Interviewer: The target is ribosome-binding factor A from the Parcubacteria group.

Target sequence: MTLRTEKINELIRQKLSQIISEEIELPPNTLVTITKAETSPDLKNSKIYITVLPENFRGSTLKILDKNRHHLYQKLKTFLKTKFTPNLKFVIDEQEVFAAEVDKILDEINKQ

Starting minibinder sequence: SESVREELLERIEELKKMAEELLKEVGEEDKGKIEMILMILEVMEKNIERMDEEELEKHYRRLSYFLEDIGFMLKYQIKKVIRRRRRQ

Designer: All structures and binding outcomes here are computed predictions, untested by experiment.

Interviewer: What does R61K, in the binder's third helix, do?

Designer: The modelled interaction gets stronger. Neither arginine nor lysine holds a steady contact with the target in this comparison, and both are positive, so the contacts don't explain the gain. This design becomes the reference, the best so far, on which new mutations are made and judged.

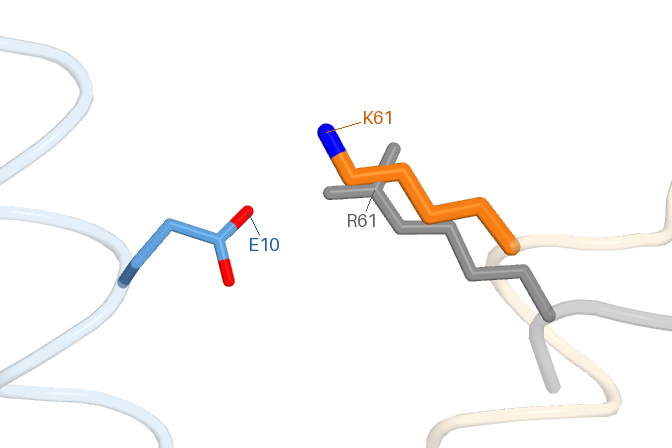
R61K near target E10, with the old side chain gray, the new one orange and target residues blue. Only one of the repeated predictions is pictured each time, with dashes for its possible hydrogen bonds; the discussion ignores those that don't recur across predictions.

Interviewer: How about V43H/R50A/F66P, across helices 2 and 3?

Designer: The predicted interaction is much weaker, so the reference stays. Binder V43 lies against target F98, E101, V102 and I105, whereas histidine keeps only I105. R50A removes a salt bridge to target E101. Binder F66 covers target L31, T33, L53 and F98, while proline reaches just T33 and may distort the helix. Binder D69 also loses its salt bridge to target R13. No single mutation can be blamed.

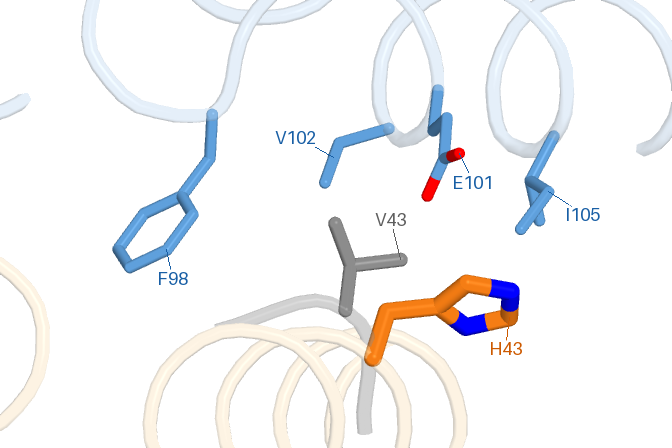
V43H beside target F98, E101, V102 and I105.

Interviewer: And reversing a charge in helix 3 with E68K?

Designer: That greatly weakens the modelled interaction and is dropped. Binder E68 forms a salt bridge with target R13 and a hydrogen bond with Q14. Lysine loses both and puts a positive charge beside the arginine, probably turning attraction into repulsion.

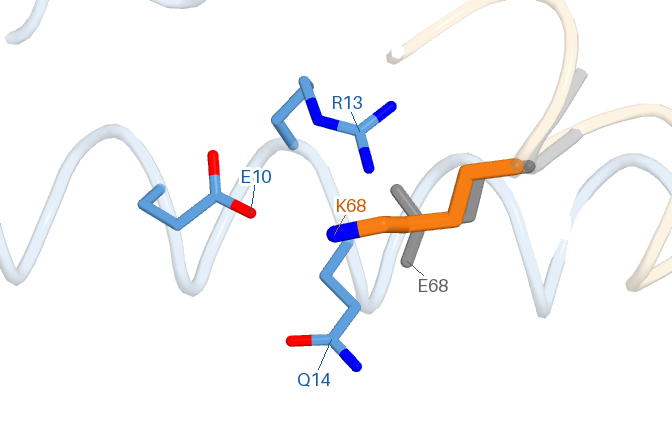
E68K with target E10, R13 and Q14.

Interviewer: What happens with K33D in helix 2?

Designer: Predicted binding weakens, so lysine stays. It hydrogen-bonds to the backbone of T30 in a target loop, while aspartate bonds with neighbouring N29 instead. Binder M39 gains contact with target L106, but that apparently doesn't offset the altered charge or loop contacts.

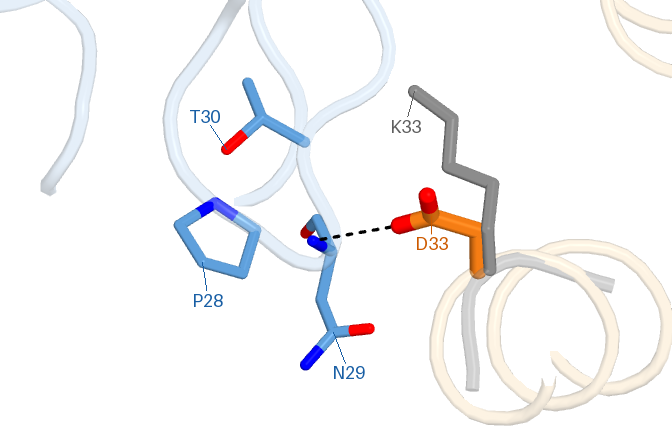
K33D beside target P28, N29 and T30.

Interviewer: What about M36H, a turn along that helix?

Designer: The modelled interaction becomes far weaker, and the reference stands. Methionine rests against target N29, T30 and L31. Histidine cannot be placed reliably, so its contacts are unknown. A rigid, polar ring may be a poor substitute for a nonpolar chain here.

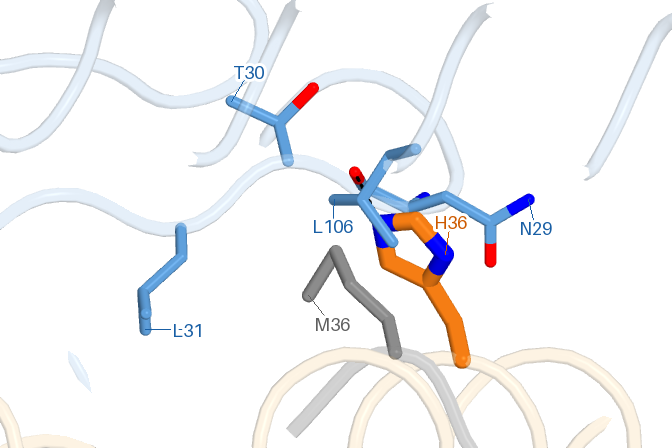
M36H with target N29, T30, L31 and L106.

Interviewer: How does K33V/M51L/F66M fare?

Designer: It gives a weaker predicted interaction and is set aside. Valine loses the hydrogen bond to target T30 and only grazes N29. L51, in a binder loop, gains contact with target F98. Methionine at 66 keeps target T33 but gives up L31, L53 and F98. The broad aromatic ring may suit that hydrophobic patch better, though its effect isn't isolated.

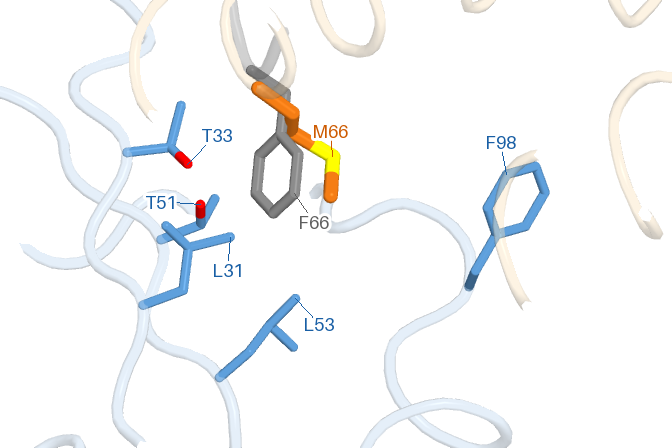
F66M among target L31, T33, T51, L53 and F98.

Interviewer: And F72L, in helix 3?

Designer: The computed interaction weakens, so phenylalanine remains. Its ring spans Q14, S17 and Q18 along a target helix, while leucine reaches only S17. Binder E68 also loses its hydrogen bond to target Q14, D69 its salt bridge to R13, and Y76 its contact with E22. The ring seems to help seat its neighbours.

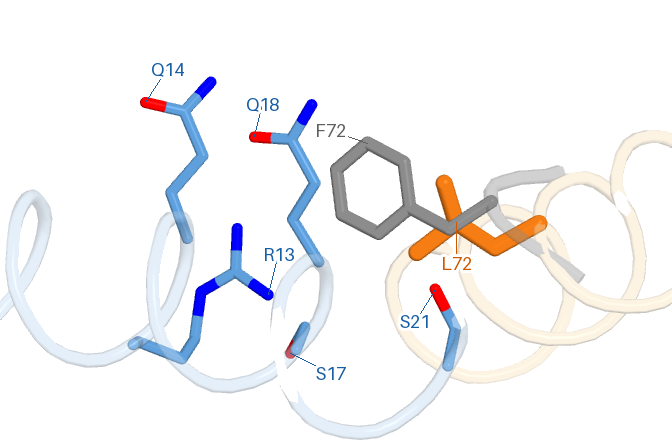
F72L facing target R13, Q14, S17, Q18 and S21.

Interviewer: What comes of shortening a nearby side chain with I70V?

Designer: A stronger modelled interaction, and a new reference. Neither residue touches the target consistently, although binder I37 now meets target L31. Removing a methyl group may let the binder's helices settle differently, which would be an indirect effect.

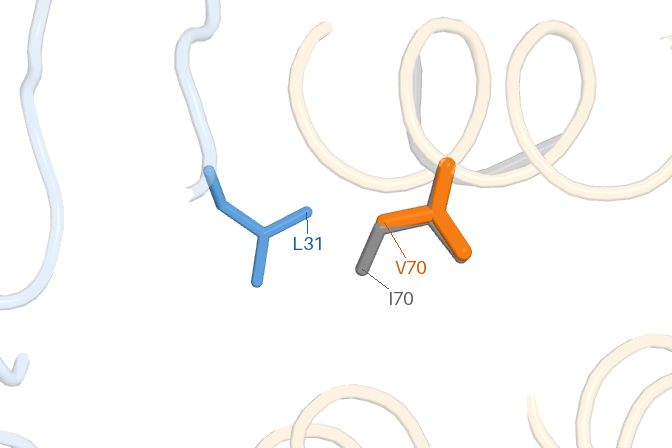
I70V shown with target L31.

Interviewer: What does M36L/H59R/Y76H do?

Designer: It strengthens the predicted interaction, and all three mutations carry forward. Leucine keeps methionine's hydrophobic partners, target L31 and L106, while releasing N29 and T30. In helix 3, arginine at 59 only brushes target V97, where histidine sat more closely, and H76 adds target S21 to the E22 contact. Binder K33 and E68 gain packing against target L31 and Q14 respectively, while R62 loses a hydrogen bond to Q95. The credit belongs to the combination.

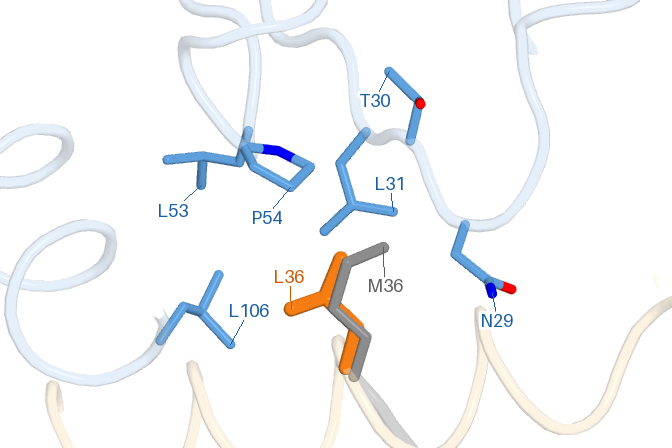
M36L among target N29, T30, L31, L53, P54 and L106.

Interviewer: And removing a charge from helix 2 with E49Q?

Designer: Predicted binding is about the same, so the reference is unchanged. Neither side chain has a lasting target contact, which fits a charge that matters little to the interface.

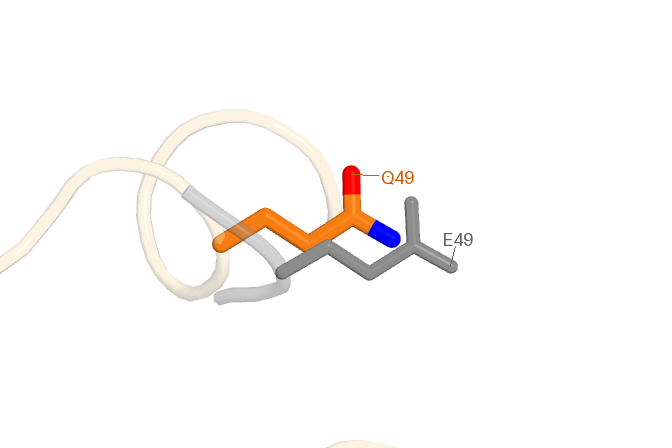
E49Q on the binder, with no target residue near enough to draw.

Interviewer: What about the same substitution in helix 3, E68Q?

Designer: The modelled interaction holds roughly level, and E68 stays. Glutamine replaces the salt bridge to target R13 with a hydrogen bond and loses the Q14 contacts, while binder I40 picks up target L31. Taken with E68K, this suggests that the position tolerates a neutral hydrogen-bonding group but not a positive one.

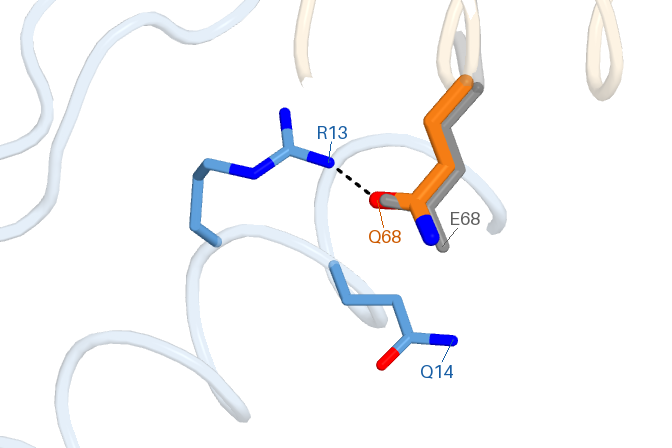
E68Q beside target R13 and Q14.

Interviewer: How does K33L/V43I/N47F, all in helix 2, turn out?

Designer: The modelled interaction gets stronger, making this the reference. L33 keeps a backbone hydrogen bond to target N29 and leans on that residue instead of L31. I43 reaches target V102 as well as I105. F47 trades asparagine's hydrogen bond to target E101 for packing against F98 and E101. Target L31 also loses binder L36 and I37 but gains F66. More nonpolar bulk against the target helix plausibly helps, though the contributions can't be separated.

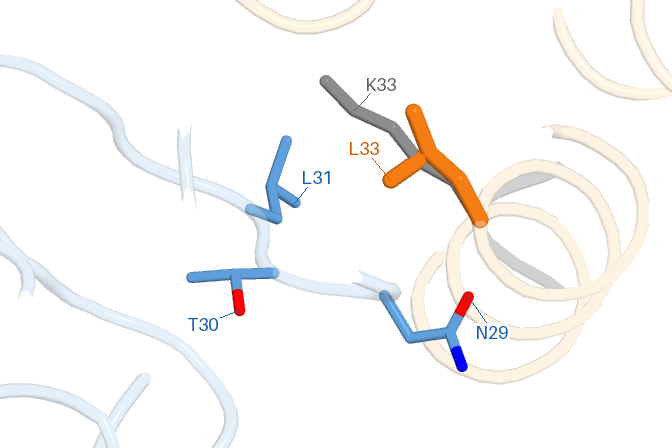
K33L next to target N29, T30 and L31.

Interviewer: And M39I/I40V/M44F, in the same helix?

Designer: There is little change in predicted strength, so none is kept. Isoleucine at 39 only skims target L106 and I109, which methionine covers. Meanwhile V40 adds target L31, and F44 adds V102 to its F98 contact. Other binder residues gain packing on target F98 and V102, but F66 loses L53. The gains and losses may cancel.

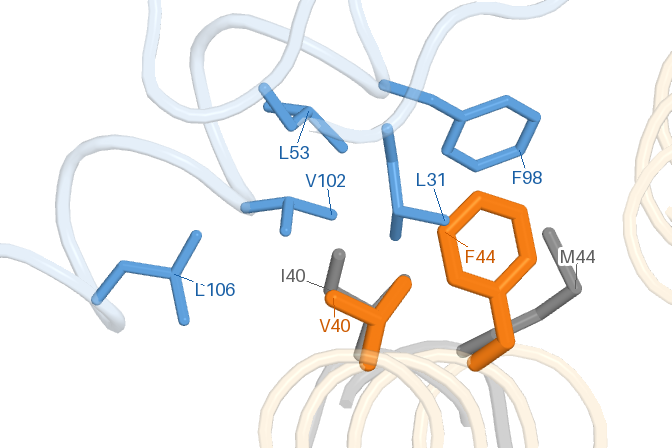
I40V/M44F with target L31, L53, F98, V102 and L106.

Interviewer: What does I40V do alone?

Designer: It leaves the computed interaction about where it was, and isoleucine stays. Valine retains target L53 and V102 and adds L31, while binder L33 stops packing against target N29. Either branched, nonpolar side chain appears to fit.

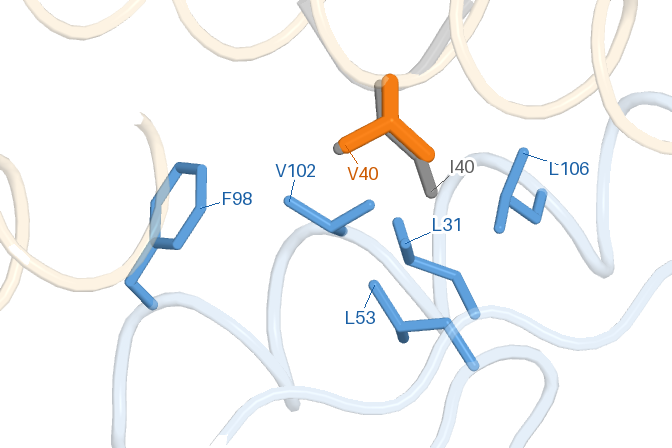
I40V among target L31, L53, F98, V102 and L106.

Interviewer: What happens with G32K/F66L/D69A?

Designer: The modelled interaction weakens sharply, and the design is discarded. K32, in helix 2, makes fuller contact with target N29, but L66 retains only target F98. Binder D69 has a salt bridge to target R13 and hydrogen bonds to S17 and the I34 backbone. Alanine can make none of these and keeps only the packing on T33. Binder K61 also loses a salt bridge to target E10 that is present in the reference. Both the missing ring and the missing polar network are plausible causes.

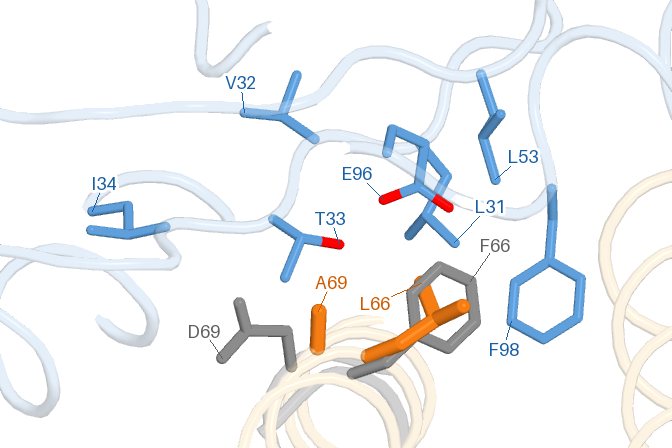
F66L/D69A with target L31, V32, T33, I34, L53, E96 and F98.

Interviewer: And E68Q on the current reference?

Designer: Predicted strength is again essentially unchanged, so glutamate remains. Glutamine hydrogen-bonds to target R13 and lets go of Q14, as before, supporting the idea that this salt bridge is replaceable.

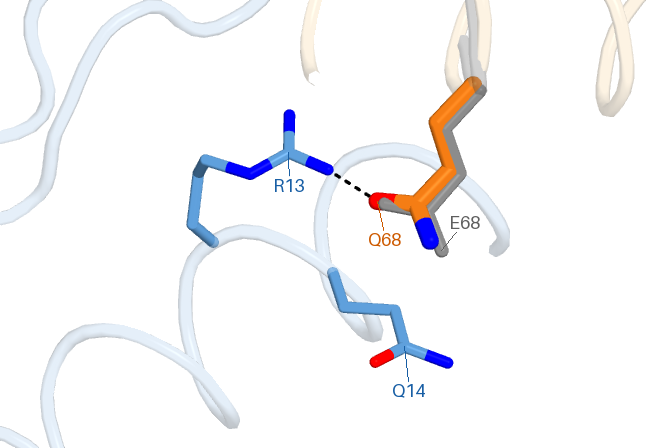
E68Q facing target R13 and Q14.

Interviewer: Which design is best overall?

Designer: The one carrying K33L/M36L/V43I/N47F/H59R/R61K/I70V/Y76H. Its modelled interaction is far stronger than the starting design's, and its interface is predicted with confidence.

Final sequence: SESVREELLERIEELKKMAEELLKEVGEEDKGLIELILMILEIMEKFIERMDEEELEKRYKRLSYFLEDVGFMLKHQIKKVIRRRRRQ

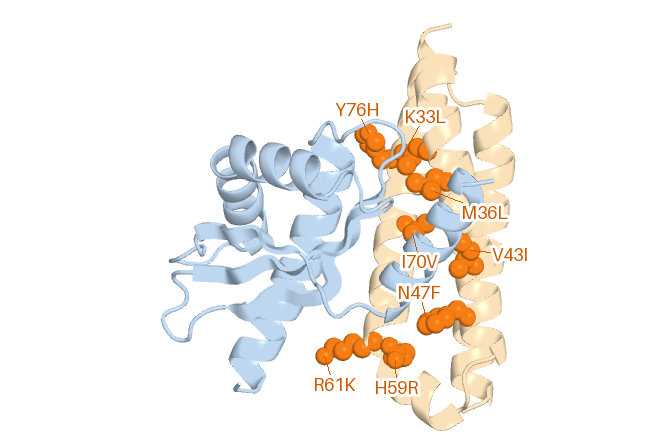
The final complex, with the target pale blue, the binder pale orange and side chains that differ from the start as orange spheres.

Interviewer: So what does this target want from a binder?

Designer: The predictions favor a nonpolar face on helix 2. Binder L36, M39, I40, I43, M44 and F47 together cover target L53 and the helical surface of F98, V102, I105, L106 and I109, while binder L33 meets the loop at N29. Position 40 accepts isoleucine or valine.

On helix 3, they favor aromatic rings alongside complementary charges. Binder F66 spans target L31, T33, L53 and F98, and F72 lies along Q14, S17 and Q18. An aspartate at binder position 69 links target R13, S17 and the I34 backbone, while position 68 can offer R13 either glutamate or glutamine. Around these, binder K61, R62 and K79 pair with acidic target residues.

The predictions argue against lysine at binder position 68, histidine at 36, aspartate at 33 and shrinking F72 to leucine. Replacing F66 or D69 also looks costly, though that evidence comes only from combined mutations.